Biochemist: Which surface does this minibinder cover on its target, a DUF4397 domain-containing protein from Cytophagales?

The target sequence is MKKNVLALVTLLAVVSCKDSNEVKPEDLGSYLIYTSLSASKFDQVEVKLDGKTVGLLSKPYLATTQQSVPPCGSETAGVVLNISRPVGSYSLDAVATLNGKQVTKWSSSVRFEVGSCKRTRLTSDL

The starting binder is MSERLREIRERIEFLFIELEHYISAYEYIKEHGAEAFQFAFKASEIRDIIKVIEELIAEYLANA

Modelled complex:
């Protein structure tokens, strides 16, 4: 074992704390990202957080009287993105395309808060 | 070829689901007279869905 092991890793080897991505899940907030654009208007929405792609949407969320917004903790491939991040403000950017042409875009600042579940509806009103 | 036809069919299928969703919302609002849904829709959106379905059917037949 390296000298780091004496001060750190020897203790940590017992705890196996080397989970890869997020070391403190309880310090995360969450955001649900979805669109109300009709499927006739787009075939892809690329969503970015601080300039990095976090997901793609291919279909709108179809709200009902029983479920007007996606429930917290949900994630539906191509319909609802469920993103977790540490507390802080992030730049949210999204671009909707249809047949390779941009049809609309969104830009905003979003804040993740510990234990929160927030929602961003990418609306058709420009 | 077969992949493109599958993709076109899948998109048509979802557009029919969305179309039925908006028609059902319209019928419910008309029947109950209240804001049963918390979002408005327009006849132009229904018309746009139908137009895209027509275009996709034409593309499907051209590649079958």
């Amino acid at each position: 074992m390296k000298k780091n092991v004496l001060a750190l890793v020897t203790l940590l080897a017992v705890v196996s704390c080397k989970d890869s991505n997020e070391v403190k899940p309880e310090d995360l907030g969450s955001y649900l990202i979805y669109t109300s654009l009709s499927a006739s208007k787009f075939d892809q929405v690329e969503v970015k957080l601080d300039g990095k792609t976090v997901g793609l949407l291919s279909k709108p969320y179809l709200a009902t009287t029983q479920q007007s917004v996606p429930p917290c903790g949900s994630e539906t491939a191509g319909v609802v993105l469920n993103i977790s991040r540490p507390v802080g403000s992030y730049s949210l950017d999204a671009v909707a395309t249809l047949n390779g042409k941009q049809v609309t875009k969104w830009s905003s600042s979003v804040r993740f808060e510990v234990g929160s579940c927030k929602r961003t509806r990418l609306t058709s009103d420009l | 070829m077969s992949e493109r036809l599958r993709e076109i069919r899948e998109r048509i299928e979802f557009l029919f689901i969305e179309l039925e969703h908006y028609i059902s919302a319209y019928e419910y609002i008309k029947e109950h007279g209240a804001e049963a849904f918390q979002f408005a829709f327009k006849a132009s959106e229904i018309r746009d869905i139908i137009k895209v379905i027509e275009e996709l059917i034409a593309e499907y037949l051209a590649n079958a």

Structural biologist: Mainly a short helix and nearby loops, around target Ser38 to Lys41 and Lys59 to Thr65. Nothing here is measured; structures and effects on binding are all predicted. Each step is built on, and compared with, the best design so far.

Biochemist: What happens with binder Glu18 to Gln and Phe37 to Asp?

Structural biologist: Glu18, in the first helix, hydrogen-bonds to target Ser38 and the Ala39 backbone; Phe37, in the binder's loop, rests against target Thr65. The variant ranks lower, with no reliable bound arrangement. Either losing Glu18's charge or replacing the ring with an acid could be responsible.

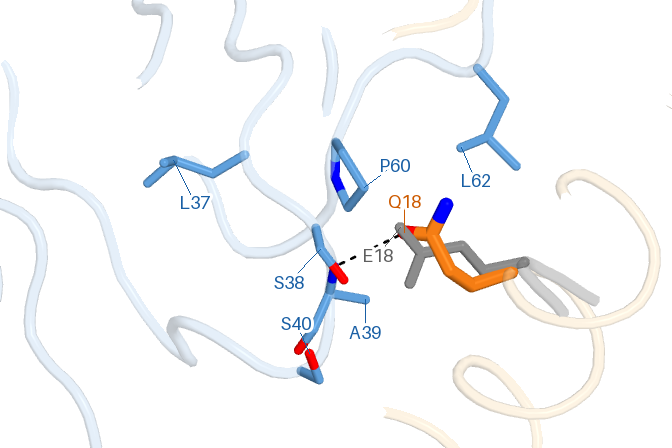
Glu18 to Gln, old side chain gray and new orange, with target Ser38 and Ala39 in blue. Dashes in these pictures mark polar contacts in a single prediction; the text counts only contacts that most of the models share.

Biochemist: And Ala36 to Gly?

Structural biologist: This loop alanine only grazes target Thr65. Predicted binding is about unchanged, so Ala36 stays. Glycine makes no lasting contact, and binder Phe39 loses its packing against target Ala63, apparently at little cost.

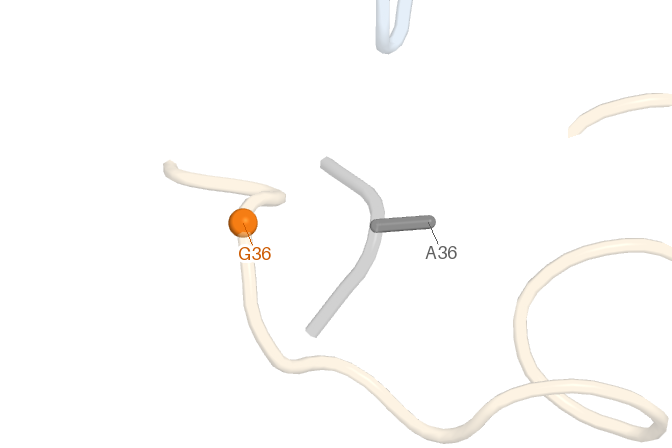
Ala36 to Gly, with no target residue close enough to show.

Biochemist: What about His21 to Asp with Phe37 to Gly?

Structural biologist: His21, in the first helix, lies against target Leu62 and hydrogen-bonds to the Ala63 backbone, while Phe37 meets target Thr65. This is a far poorer predicted binder, which the model cannot place confidently. Removing both rings probably strips away packing along that target loop.

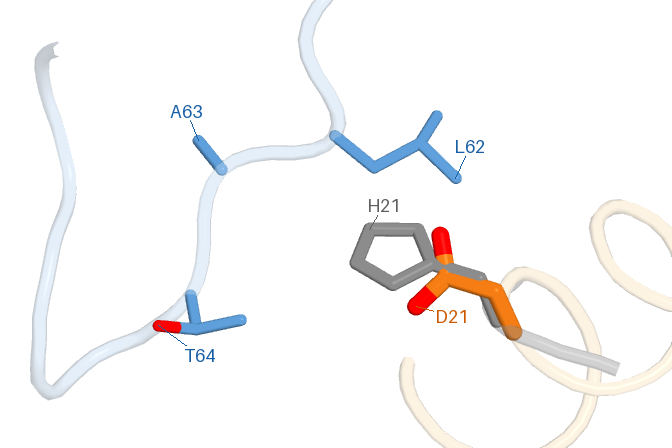
His21 to Asp beside target Leu62, Ala63 and Thr64.

Biochemist: How does Gln38 to Pro fare?

Structural biologist: Gln38, in the binder's loop, just brushes target Ser68. The mutation is predicted to strengthen binding and is carried forward. Proline nestles against target Ala63, Thr64 and Ser68; its compact ring likely fits this surface while restraining the binder's backbone.

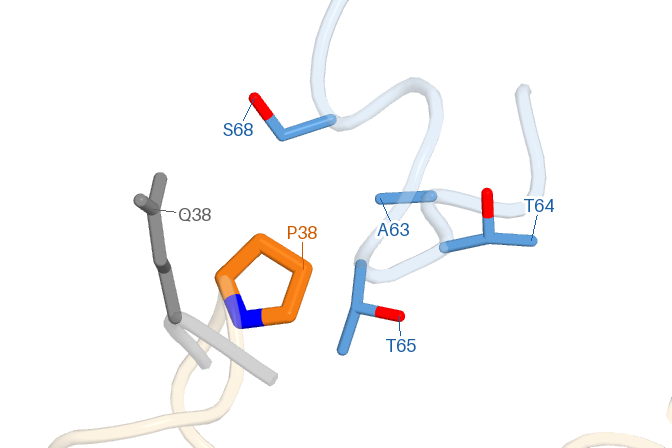
Gln38 to Pro near target Ala63, Thr64, Thr65 and Ser68.

Biochemist: What follows from Phe39 to Thr and Val52 to Lys?

Structural biologist: Loop residue Phe39 contacts target Ala63, and Val52, in the second helix, contacts target Ser40. The pair ranks higher, and both are kept. Thr39 only skims target Ala63 and Arg121, while Lys52 retains the serine contact. Binder Arg11 gains a salt bridge to target Asp43 and a hydrogen bond to the Phe42 backbone, and binder Asp48 now packs against target Lys41. These indirect gains may explain the result, though neither mutation can be credited alone.

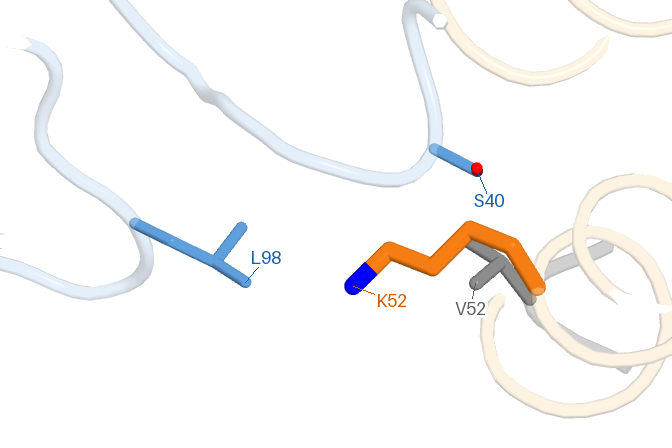
Val52 to Lys with target Ser40 and Leu98.

Biochemist: And Phe14 to Arg?

Structural biologist: Phe14, in the first helix, sits among target Ala39, Lys59, Pro60 and Leu62. By the model, the variant is far less likely to bind. No dependable pose emerges, plausibly because a flexible, charged side chain suits neither the nonpolar patch nor the target's nearby lysine.

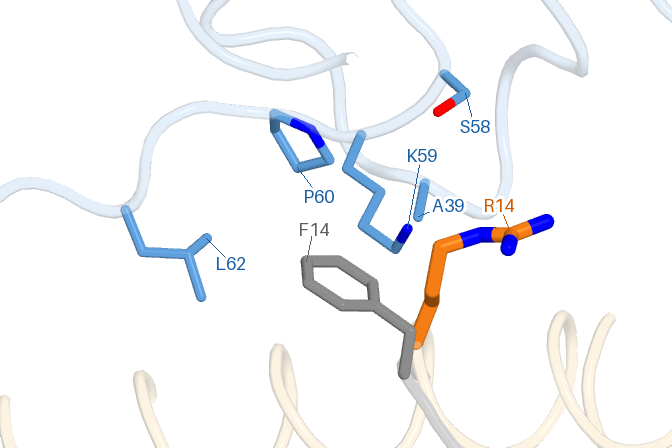
Phe14 to Arg near target Ala39, Lys59, Pro60 and Leu62.

Biochemist: What of Glu18 to Gln with Lys52 to Gly?

Structural biologist: Glu18 hydrogen-bonds to target Ser38 and Ala39, and Lys52 leans on target Ser40. This step ranks far lower, leaving the pose uncertain. Glutamine may accept those bonds less well, and glycine may loosen the second helix, but their effects cannot be separated.

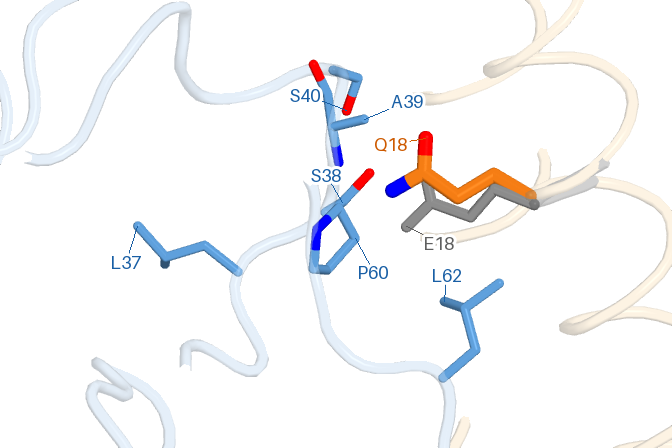
Glu18 to Gln facing target Ser38, Ala39 and Ser40.

Biochemist: What does His21 to Asp do by itself?

Structural biologist: It replaces the ring that meets target Leu62 and the Ala63 backbone. That is predicted to weaken binding greatly, and no convincing complex forms. Aspartate is probably too short and too charged to cover the leucine.

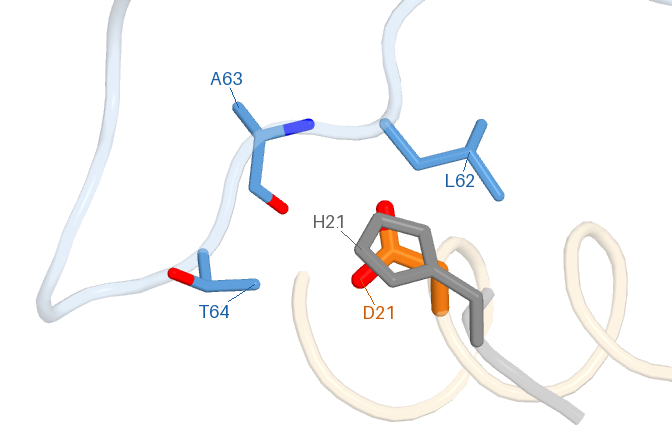
His21 to Asp alongside target Leu62 and Ala63.

Biochemist: How about Ala40 to Pro and Phe41 to Val?

Structural biologist: Neither loop residue touches the target consistently. Together the mutations give a better predicted binder, which becomes the best design so far. The new residues make no steady contact either, but binder Phe37 now reaches target Thr64. The pair may shape the loop so that its neighbours sit better.

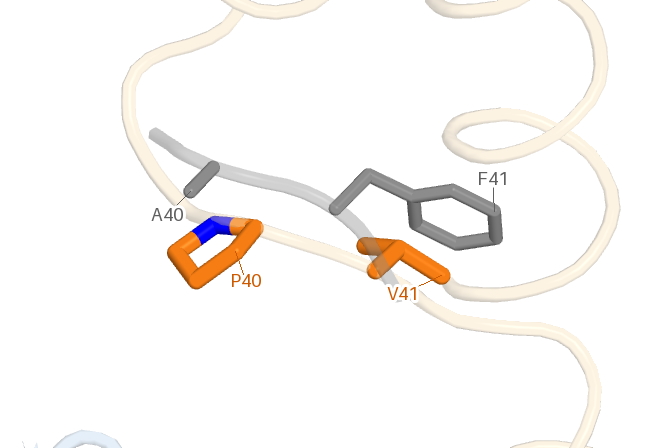
Ala40 to Pro and Phe41 to Val, with no target residue close enough to show.

Biochemist: Where do Phe14 to Met and Glu18 to Asp lead?

Structural biologist: Phe14 covers the patch around target Pro60 and Leu62, and Glu18 both packs against and hydrogen-bonds to target Ser38 and Ala39. The pair is predicted to destabilize the complex severely, and the binder has no trustworthy placement. Methionine is still nonpolar and aspartate still acidic, which suggests that the ring's shape, the acid's reach, or both matter.

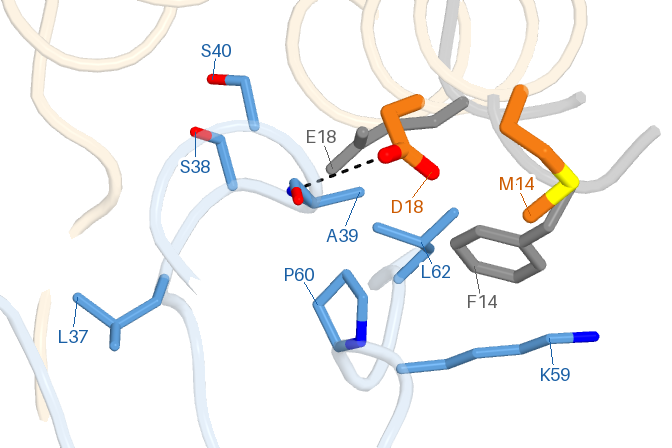
Phe14 to Met and Glu18 to Asp among target Ser38, Ala39, Pro60 and Leu62.

Biochemist: And His21 to Tyr?

Structural biologist: The histidine engages target Leu62 and the Ala63 backbone. The variant ranks about the same, so His21 remains. Tyrosine preserves both the packing and the hydrogen bond, and also lies against target Ala63. Either polar ring seems able to do this job.

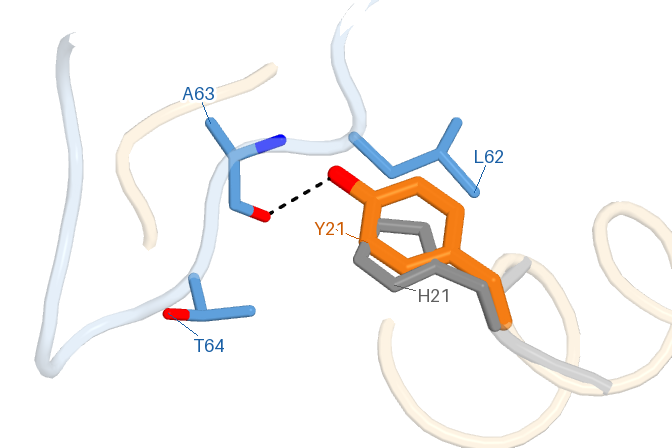
His21 to Tyr next to target Leu62, Ala63 and Thr64.

Biochemist: What is the effect of Pro38 to Glu?

Structural biologist: By now Pro38 rests against target Ala63, Thr64, Thr65 and Ser68. Replacing it gives a much poorer predicted binder. Glutamate keeps no consistent hold on the target; binder Glu18 also loses its packing against target Ala39, and binder Phe37 its contact with target Thr64. Proline probably both fills this spot and helps seat the rest of the binder.

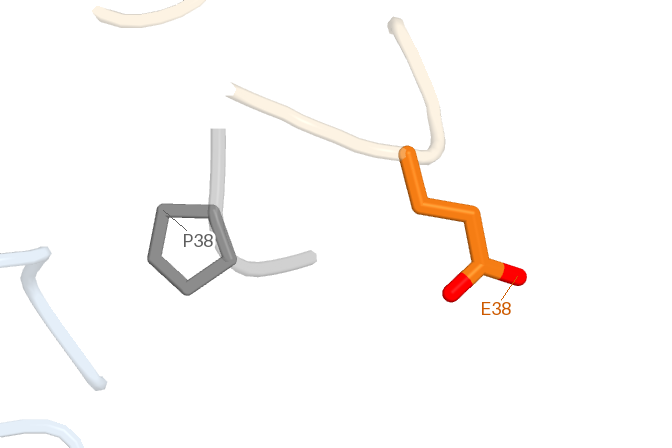
Pro38 to Glu, with no target residue near enough to be drawn.

Biochemist: What if Glu18 to Asp comes with Pro38 to Gln?

Structural biologist: Glu18 holds target Ser38 and Ala39, while Pro38 lies along the target loop around Thr64. The combination ranks far lower, and the model settles on no clear pose. The shorter acid may miss its hydrogen bonds, and glutamine restores a residue that proline outranks, so both could contribute.

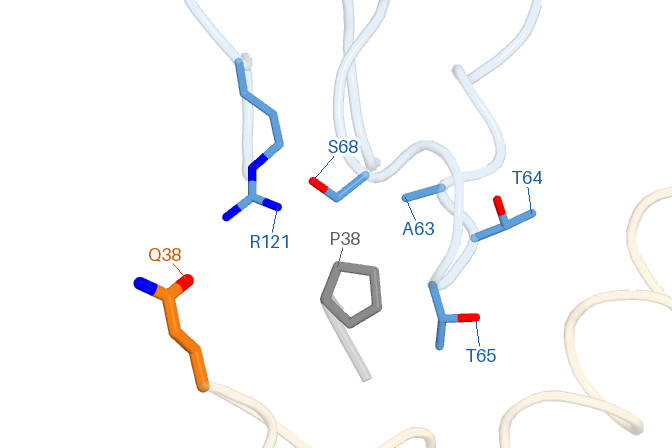
Pro38 to Gln with target Ala63, Thr64, Thr65 and Ser68.

Biochemist: How do Pro38 to Ile and Ile49 to Ser compare?

Structural biologist: Pro38 has that same loop contact, and Ile49, in the second helix, only brushes target Ser38 and Ser40. This step is predicted to weaken binding sharply. Ile38 merely grazes target Ala63, while Ser49 keeps the faint contacts of its predecessor. A nonpolar side chain seems insufficient to reproduce proline's fit, though serine might also disturb the binder's own packing.

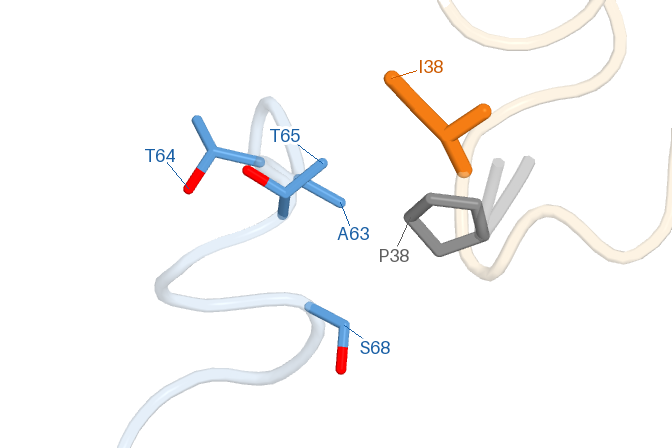
Pro38 to Ile beside target Ala63, Thr64, Thr65 and Ser68.

Biochemist: What about Phe14 to Glu with Phe37 to Leu?

Structural biologist: Phe14 touches target Ala39, Lys59, Pro60 and Leu62, and Phe37 lies over target Thr64 and Thr65. By the model, this variant is much less likely to bind, and its position on the target is unresolved. An acid probably suits the largely nonpolar patch poorly despite the nearby lysine, but leucine's share of the loss is unknown.

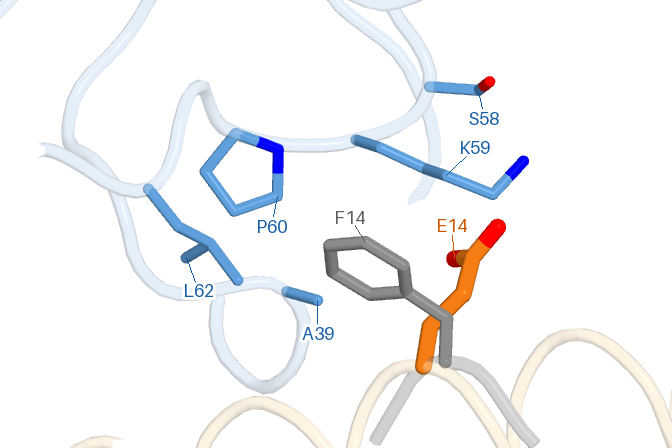
Phe14 to Glu facing target Ala39, Lys59, Pro60 and Leu62.

Biochemist: And Leu19 to Ile together with His21 to Asp?

Structural biologist: Leu19, in the first helix, has no regular target contact, whereas His21 meets target Leu62 and Ala63. The result ranks far lower. Ile19 gains no contact, and Asp21 only skims those two residues, without the hydrogen bond. Binder Glu18 loses packing against target Ala39, and binder Pro38 against target Thr64 and Thr65. Aspartate is the likely cause, given its large effect alone.

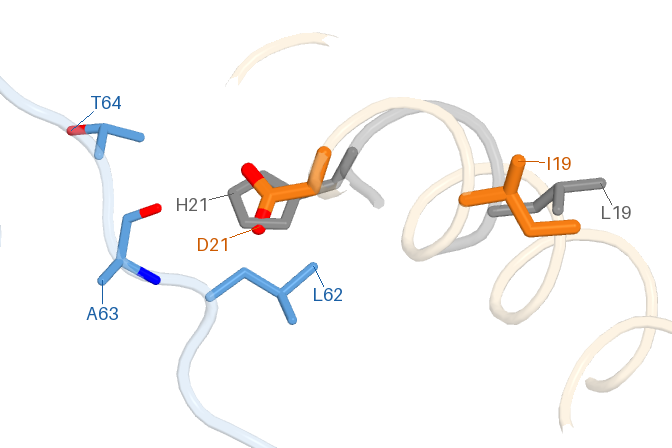
His21 to Asp and Leu19 to Ile, with target Leu62, Ala63 and Thr64.

Biochemist: What comes of Leu15 to Arg and His21 to Ser?

Structural biologist: Leu15, in the first helix, sits against target Ala39 and Ser40, and His21 against target Leu62 and Ala63. The pair is predicted to destabilize the complex greatly, with no credible bound pose. Arginine may crowd the target's short helix, and serine may be too small to replace the ring; either could account for it.

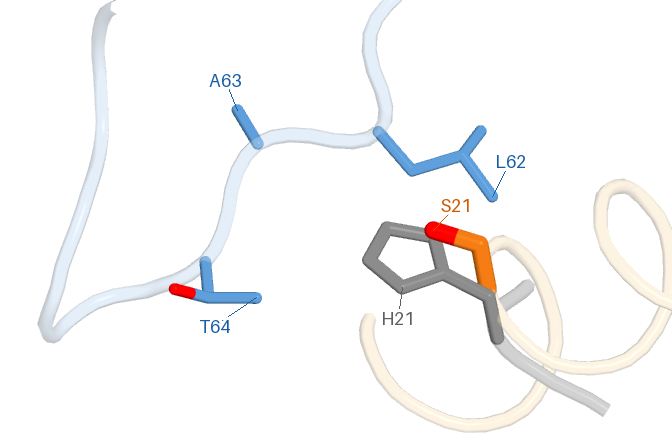
His21 to Ser near target Leu62, Ala63 and Thr64.

Biochemist: Which design comes out best overall?

Structural biologist: The one carrying Gln38 to Pro, Phe39 to Thr, Ala40 to Pro, Phe41 to Val and Val52 to Lys. It is a far better predicted binder than the start, with a confidently modelled interface.

Its sequence is MSERLREIRERIEFLFIELEHYISAYEYIKEHGAEAFPTPVKASEIRDIIKKIEELIAEYLANA

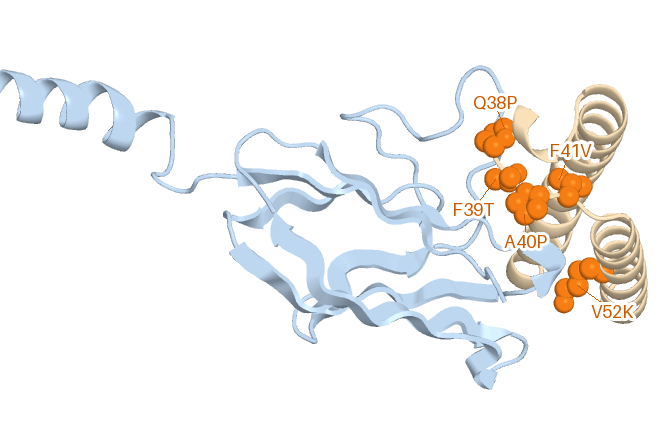
The whole final complex, target pale blue and binder pale orange, with side chains that differ from the start as orange spheres.

Biochemist: So what does this target want from a binder?

Structural biologist: In the binder's first helix, the predictions favor phenylalanine at 14 over target Pro60 and Leu62, glutamate at 18 to hydrogen-bond with target Ser38 and Ala39, and histidine or tyrosine at 21 to cover target Leu62 and reach the Ala63 backbone. Binder Leu15 and Lys52 add packing at target Ser40, while salt bridges join binder Arg11 to target Asp43 and binder Asp48 to target Lys41.

In the binder's loop, they favor proline at 38 and phenylalanine at 37 against target Thr64 and Thr65, with Pro40 and Val41 together perhaps setting the shape.

They argue against charged side chains at 14, short polar ones at 21, and replacing Pro38. Shortening or neutralizing Glu18 and removing the Phe37 ring also look unfavorable, although that evidence comes only from paired mutations.